# Varying a helical minibinder against ribosomal protein L6

The target is 50S ribosomal protein L6 from Planctomycetota: MSRVGSKPVTVPAGVSVSITGRTVTVEKGGSRLQMEHRPEVTVQWNESDRTIACTIPEDKTGERQYRAYWGLTRSLIQNMVVGVTEGYMKRLEVVGSGWSPQLQGNKLVLNVGYCDPVIMPIPAGLDVQVERQIITIKGADKQAVGHFAASARAKRKPEPYKGKGVKYVDEQIIRKQGKAVVGR

The starting design is a 65-residue minibinder: SEDEEDEEEIAEAYAQYQEMMIVAREEGDPEFAYQAYQFFYGVMEDVEARREIREERRARRRRHQ

The predicted pose of the binder on its target:
Amino acid sequence: MSRVGSKPVTVPAGVSVSITGRTVTVEKGGSRLQMEHRPEVTVQWNESDRTIACTIPEDKTGERQYRAYWGLTRSLIQNMVVGVTEGYMKRLEVVGSGWSPQLQGNKLVLNVGYCDPVIMPIPAGLDVQVERQIITIKGADKQAVGHFAASARAKRKPEPYKGKGVKYVDEQIIRKQGKAVVGR
Amino acid sequence: SEDEEDEEEIAEAYAQYQEMMIVAREEGDPEFAYQAYQFFYGVMEDVEARREIREERRARRRRHQ
């Protein structure tokens, strides 16, 4: 039996799991994610030990196709469990004189030195907040959070040694960097 | 080292991505190809974010030396 996809996904207390057909749903509080898994993979919820097991037929463990689907299915389910419990977050800073991020309805608007502002519609399920020069992107869907953050950064990547651009930042660093704000 | 760990993570993700793309091509499955792409670029996005934060920390330390 292959070991790669065989590791069960542990589901913390408080997370609801349901499997209807090939649709796996995980939910905690207001966060709810679901996916449809491939028919080659069997997904089972074991409530007694709170694990989600992904399996493929024993005679298919040597086949690349089945192993690929098996590994991805397990990974996506794991990401959903983390997403509804801890969530995912990326934080960006817009650096540059006269440059700024803004929220306008369901859109992130970047004024980053181009003639026109760059407008990025915010996908459903993402919580985007703007505070001064800081963009905080949160959500339960790992890929959606990561992709939106990367796309925003790609609109004006930071240049070496100049500091201008849209860059990834750590929340703790931002709150401690403000010597003029904090040390007054 | 964190850079070596990042390179190992990238290499492992790329190998998995290649296997998934072979499957997608053999099965004629563009949806699975897109999932393979999202998987690999998700890892690359995470690594880029970590590297950029690390670079900023190094630059701050140099300014205070």

The binder lies across two neighbouring regions of the target. Its first helix, the following loop and the beginning of its second helix meet a helical face bearing Arg64, Gln65, Ala68, Tyr69 and Leu72. The rest of its second helix runs past the target's Tyr168 and a group of charged residues: Lys90, Lys142, Arg153, Lys167 and Asp170.

All structures here are predicted, and every binding outcome is computed from those models rather than measured. Each variant is built on, and compared with, the best design so far, called the incumbent.

## M20Y + Q35K

Binder residues Met20, in the first helix, and Gln35, in the second, both rest against the target's Leu72. Changing them to tyrosine and lysine is predicted to improve binding, and this variant becomes the incumbent.

Tyr20 covers the target's Ala68 as well as Leu72 and hydrogen-bonds to the Leu72 backbone. Lys35 reaches the target's Leu76 and bonds to the backbone of Glu36. Nearby, binder Phe39 gains contact with Leu72, and binder Asp29 forms a hydrogen bond to Tyr69. Both new side chains pair a nonpolar body with a polar tip, which plausibly suits this surface, but their contributions cannot be separated.

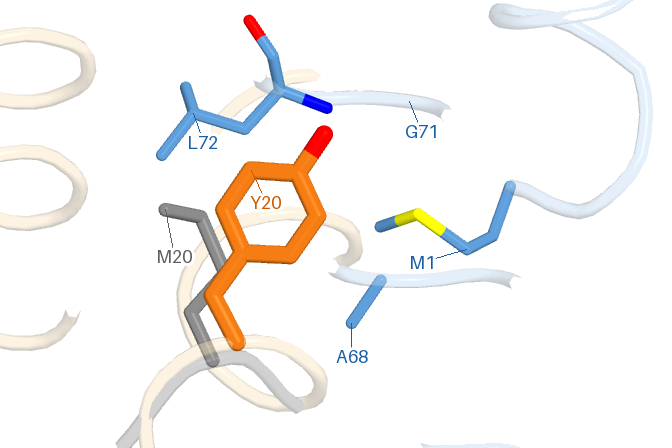
M20Y beside target Ala68, Gly71 and Leu72, with the old side chain in gray, the new one in orange and target residues in blue. The close-ups each come from a single predicted structure, whose polar contacts are dashed; the description keeps to bonds found in a majority of the models.

## Y20M + V23A

The binder's Tyr20 spans target Ala68 and Leu72, while Val23, a turn along the helix, touches Arg64, Gln65 and Ala68. With methionine restored and the valine trimmed to alanine, predicted affinity falls sharply.

Met20 reaches only Leu72 and Ala23 only Gln65, and the binder's Lys35 loses its hold on Glu36 and Leu76. Shrinking both residues probably leaves too little surface against the target helix. The incumbent stays.

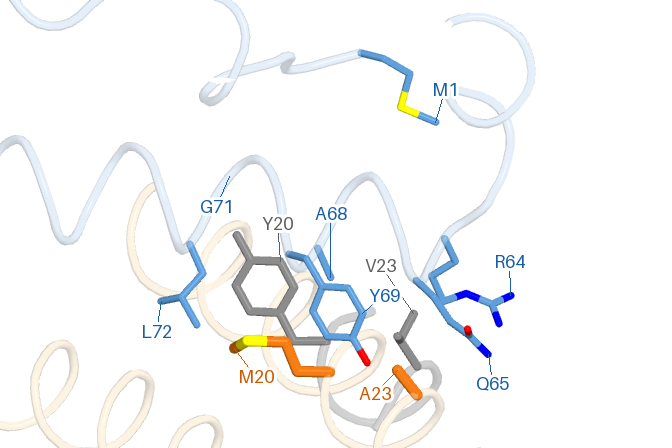
Y20M and V23A near target Arg64, Gln65, Ala68 and Leu72.

## V23I + E56W

Here the binder's Val23, against target Arg64, Gln65 and Ala68, grows by one carbon. Tryptophan replaces Glu56, which forms a salt bridge with target Lys167 late in the second helix. The pair is expected to hurt binding and is dropped.

Ile23 keeps Arg64 and Gln65 but loses Ala68, and binder Ile22 slips off Arg64. Trp56 only grazes Lys167. A poorer fit at 23 or the loss of a polar partner at 56 could be responsible.

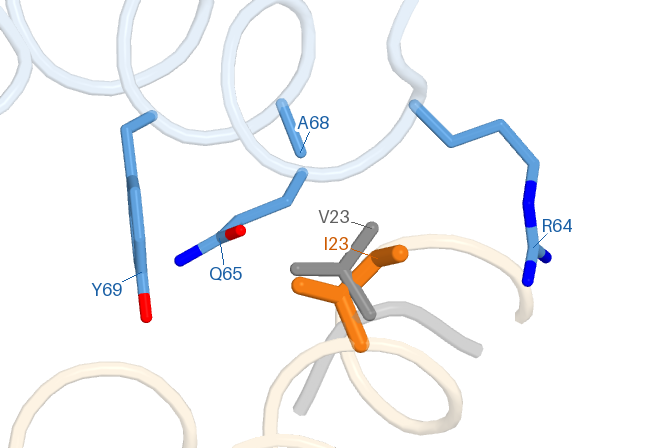
V23I among target Arg64, Gln65, Ala68 and Tyr69.

## I53L

Ile53, in the binder's second helix, lies along target Tyr168, Val169 and Asp170. Its isomer leucine ranks lower, so isoleucine stays.

Leu53 still meets Val169 and Asp170 but no longer Tyr168. The two side chains are equally large and similarly hydrophobic, which points to shape: branching close to the backbone may help isoleucine reach the ring.

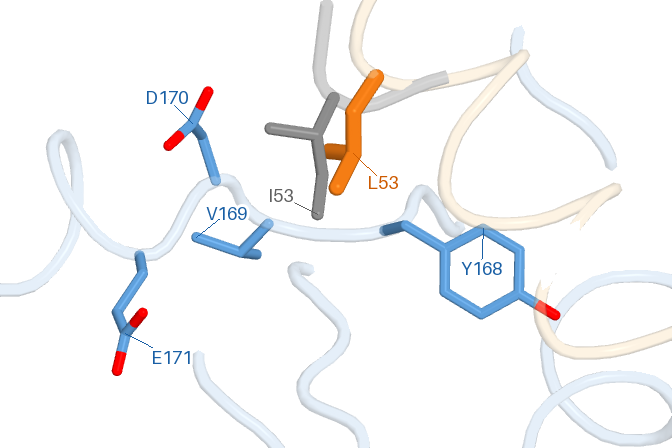
I53L beside target Tyr168, Val169 and Asp170.

## E27T

Near the end of the first helix, the incumbent's Glu27 leans on target Gln65 and hydrogen-bonds to it. Predicted affinity decreases when threonine takes its place, and the change is discarded.

Thr27 still touches Gln65, but its hydrogen bond goes to the target's Tyr69. The shorter side chain apparently cannot make the original bond, and the new one does not seem to compensate.

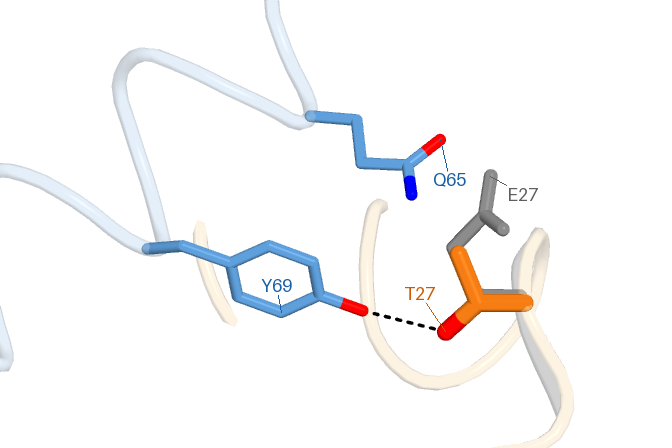
E27T next to target Gln65 and Tyr69.

## F39W

The binder's Phe39 sits in the second helix, against target Leu72 and Ser75. Enlarging it to tryptophan is expected to help, and Trp39 joins Tyr20 and Lys35 in the new incumbent.

Trp39 keeps Leu72 and gives up Ser75, so the contacts alone do not explain the gain. The broader ring may bury the leucine more fully.

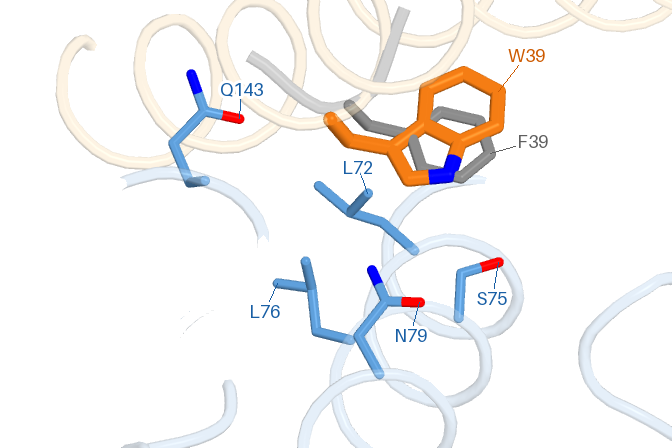
F39W with target Leu72, Ser75, Leu76 and Asn79.

## Y20R + E45Q

Binder Tyr20 covers target Ala68 and Leu72, and Glu45, midway along the second helix, rests on Gly146 and Ala150. Substituting arginine and glutamine is predicted to impair binding severely, and neither is kept.

The variant cannot be placed reliably on the target, so its contacts are unknown. Putting a charge where an aromatic ring covered nonpolar residues is a plausible cause, although E45Q may contribute.

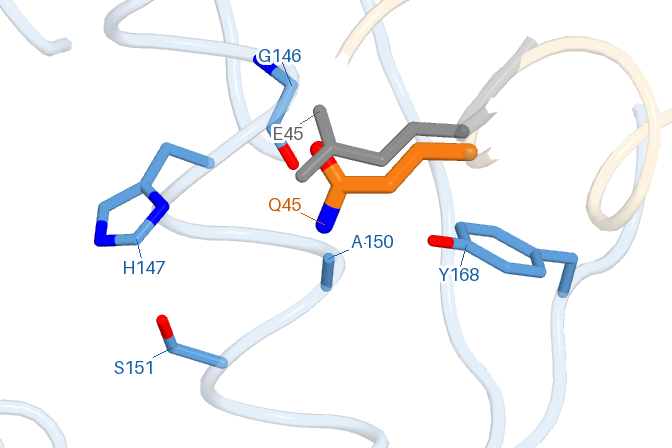
E45Q near target Gly146, His147 and Ala150, with the variant laid onto the incumbent's pose.

## E56Q

This change removes the charge from binder Glu56, the salt-bridge partner of target Lys167, while preserving its size. Predicted affinity is essentially unchanged, and the incumbent keeps glutamate.

Gln56 lies against Lys167 and hydrogen-bonds to the backbone of target Tyr168, while binder Arg60 gains a salt bridge with Asp170. These new interactions may offset the lost charge pair.

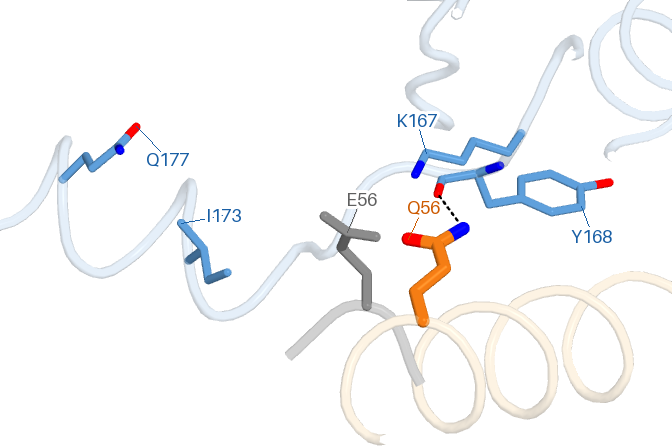
E56Q beside target Lys167 and Tyr168.

## E27L

Binder Glu27, hydrogen-bonded to target Gln65, now becomes leucine. The variant ranks below the incumbent and is set aside.

Leu27 touches both Gln65 and Tyr69 but has no polar group to offer them. As with threonine, the bond to Gln65 disappears, suggesting that it matters more than added contact with the tyrosine.

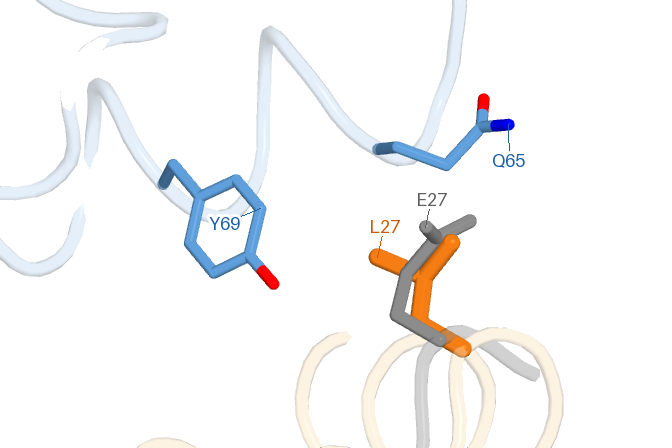
E27L alongside target Gln65 and Tyr69.

## D29Y

From the loop between the binder's helices, Asp29 makes a salt bridge with target Arg38 and a hydrogen bond to Tyr69. Tyrosine here is predicted to impair binding, so aspartate remains.

Tyr29 touches the same partners but forms neither polar interaction. A small acid probably complements the arginine better than a neutral ring does.

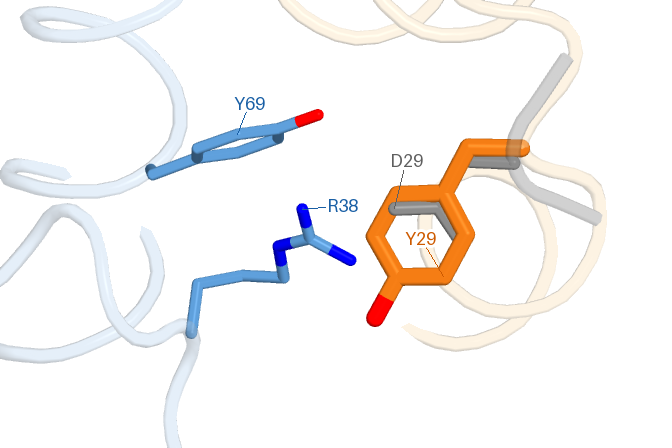
D29Y with target Arg38 and Tyr69.

## A36V + E45V

In the binder's second helix, Ala36 only brushes target Leu72, and Glu45 meets Gly146 and Ala150. With valine at both positions, the variant ranks about level with the incumbent, which is retained.

Val36 remains marginal, and Val45 keeps only Gly146. Binder Tyr20 gains Gly71 and Glu48 gains Tyr168, while Tyr20 and Asp29 lose their hydrogen bonds and Lys35 leaves Leu76. The gains and losses may cancel. Glutamate at 45 appears dispensable, which adds to the suspicion that Y20R drove the earlier drop.

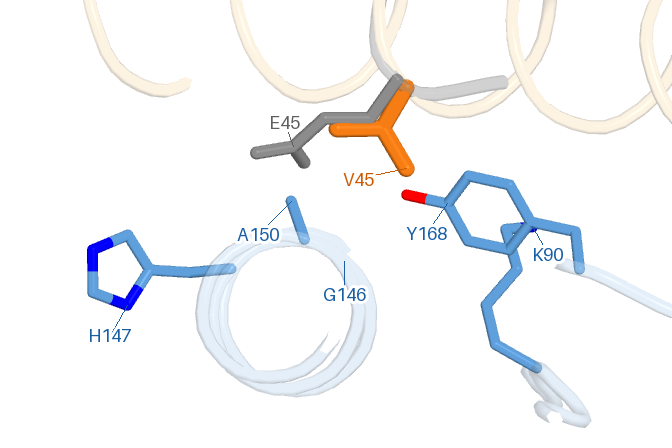
E45V near target Gly146, His147 and Ala150.

## E27D + D46E + I53V

Three binder residues change by one carbon each. Glu27 bonds to target Gln65, Asp46 forms salt bridges with Lys90 and Lys142, and Ile53 lines Tyr168, Val169 and Asp170. Predicted affinity falls, and the incumbent stands.

Asp27 abandons Gln65 for Tyr69, which loses its bond to binder Asp29. Glu46 pairs only with Lys90, and Val53 loses Val169. Any of these could account for the decline, and together they suggest that reach matters even when chemistry is conserved.

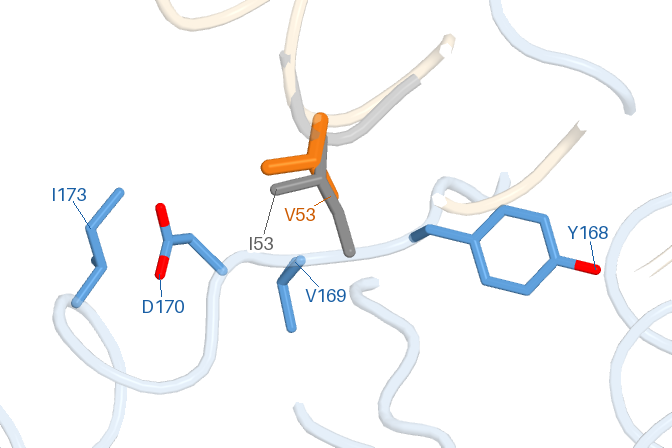
I53V beside target Tyr168, Val169 and Asp170.

## A36I + E52Y

Binder Ala36 is at the fringe of target Leu72. Glu52, further along the same helix, forms a salt bridge with Arg153, touches Lys167 and Tyr168, and bonds to the Tyr168 backbone. Isoleucine and tyrosine at these positions are expected to hurt, and both are left behind.

Ile36 still hardly reaches Leu72. Tyr52 adds contact with target Pro158 but forfeits the salt bridge and the backbone bond. That trade is the likelier cause, though Ile36 cannot be cleared.

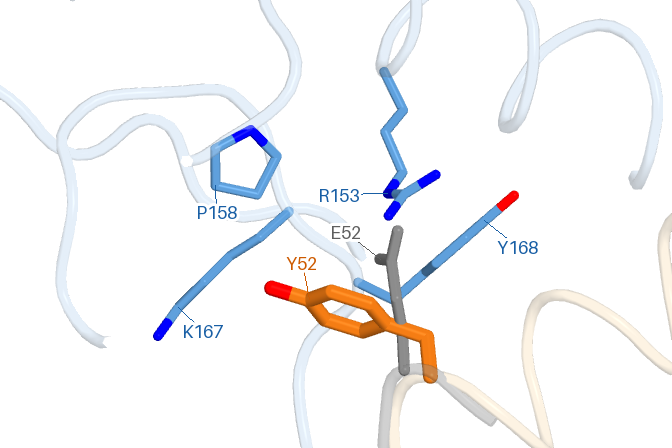
E52Y among target Arg153, Pro158, Lys167 and Tyr168.

## K35L + Q38M + D46I

Along the binder's second helix, Lys35 engages target Glu36 and Leu76, Gln38 touches Gln143, and Asp46 pairs with Lys90 and Lys142. Making all three hydrophobic causes a large decrease in predicted affinity, so the incumbent is unchanged.

No dependable bound arrangement emerges. The new side chains cannot form hydrogen bonds or salt bridges, and leaving the target's lysines without their acid may be especially costly, but no single change is isolated.

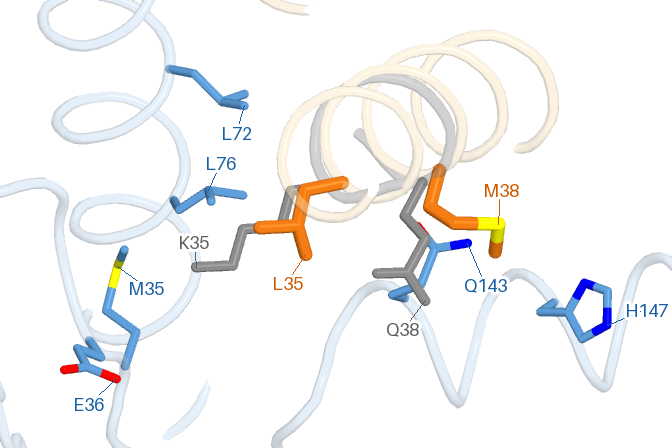
K35L and Q38M near target Glu36, Leu76 and Gln143, with the variant superimposed on the incumbent's pose.

## E27Q + G42S + E56Q

Binder Glu27 bonds to target Gln65, Gly42 in the second helix has no consistent partner, and Glu56 pairs with Lys167. With both acids turned into amides and serine at 42, predicted affinity rises, and this variant becomes the incumbent.

Gln27 preserves the bond to Gln65, Ser42 lightly touches target Lys142 and Gln143, and Gln56 again meets Lys167 and the Tyr168 backbone. Since E56Q alone made little difference, the gain probably involves one or both of the other changes. Serine might steady the helix relative to glycine, but the contacts offer no clear explanation.

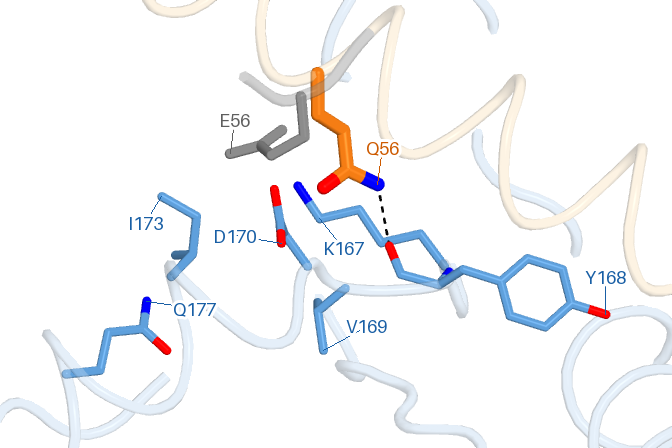
E56Q with target Lys167, Tyr168 and Ile173.

## The resulting design

The best design overall carries M20Y + E27Q + Q35K + F39W + G42S + E56Q: SEDEEDEEEIAEAYAQYQEYMIVAREQGDPEFAYKAYQWFYSVMEDVEARREIREQRRARRRRHQ

It ranks far higher than the starting design, and its interface is predicted with confidence, although binder Glu31 sits near the like-charged target Glu36.

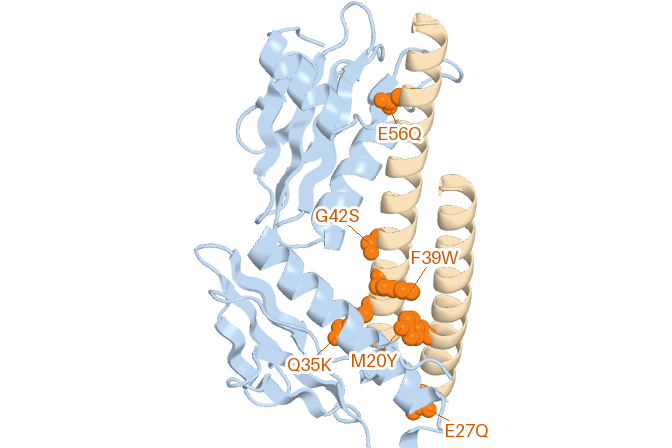
The final complex, with the target in pale blue, the binder in pale orange and side chains that differ from the start as orange spheres.

## What this target wants from a binder

Around the target's Ala68 and Leu72, the predictions favor aromatic cover from binder Tyr20 and Trp39, alongside the untested Phe32, with valine at 23 and lysine at 35. At 27 they favor glutamate or glutamine, long and polar enough to bond with target Gln65. At 53 they prefer isoleucine, which spans target Tyr168 to Asp170.

The favored designs also match the target's charges: binder Asp29 faces Arg38, Asp46 faces Lys90 and Lys142, Glu48 and Glu52 face Arg153, and Arg57 faces Asp170. Binder positions 45 and 56 appear not to need a charge, and enlarging Ala36 shows no benefit.

The predictions argue against shrinking positions 20 and 23 together, placing arginine at 20, shortening position 27, or exchanging well-paired polar residues for hydrophobic or aromatic ones. Several of these warnings rest on combined changes, so the clearest evidence on individual residues is at binder positions 27, 29, 39, 53 and 56.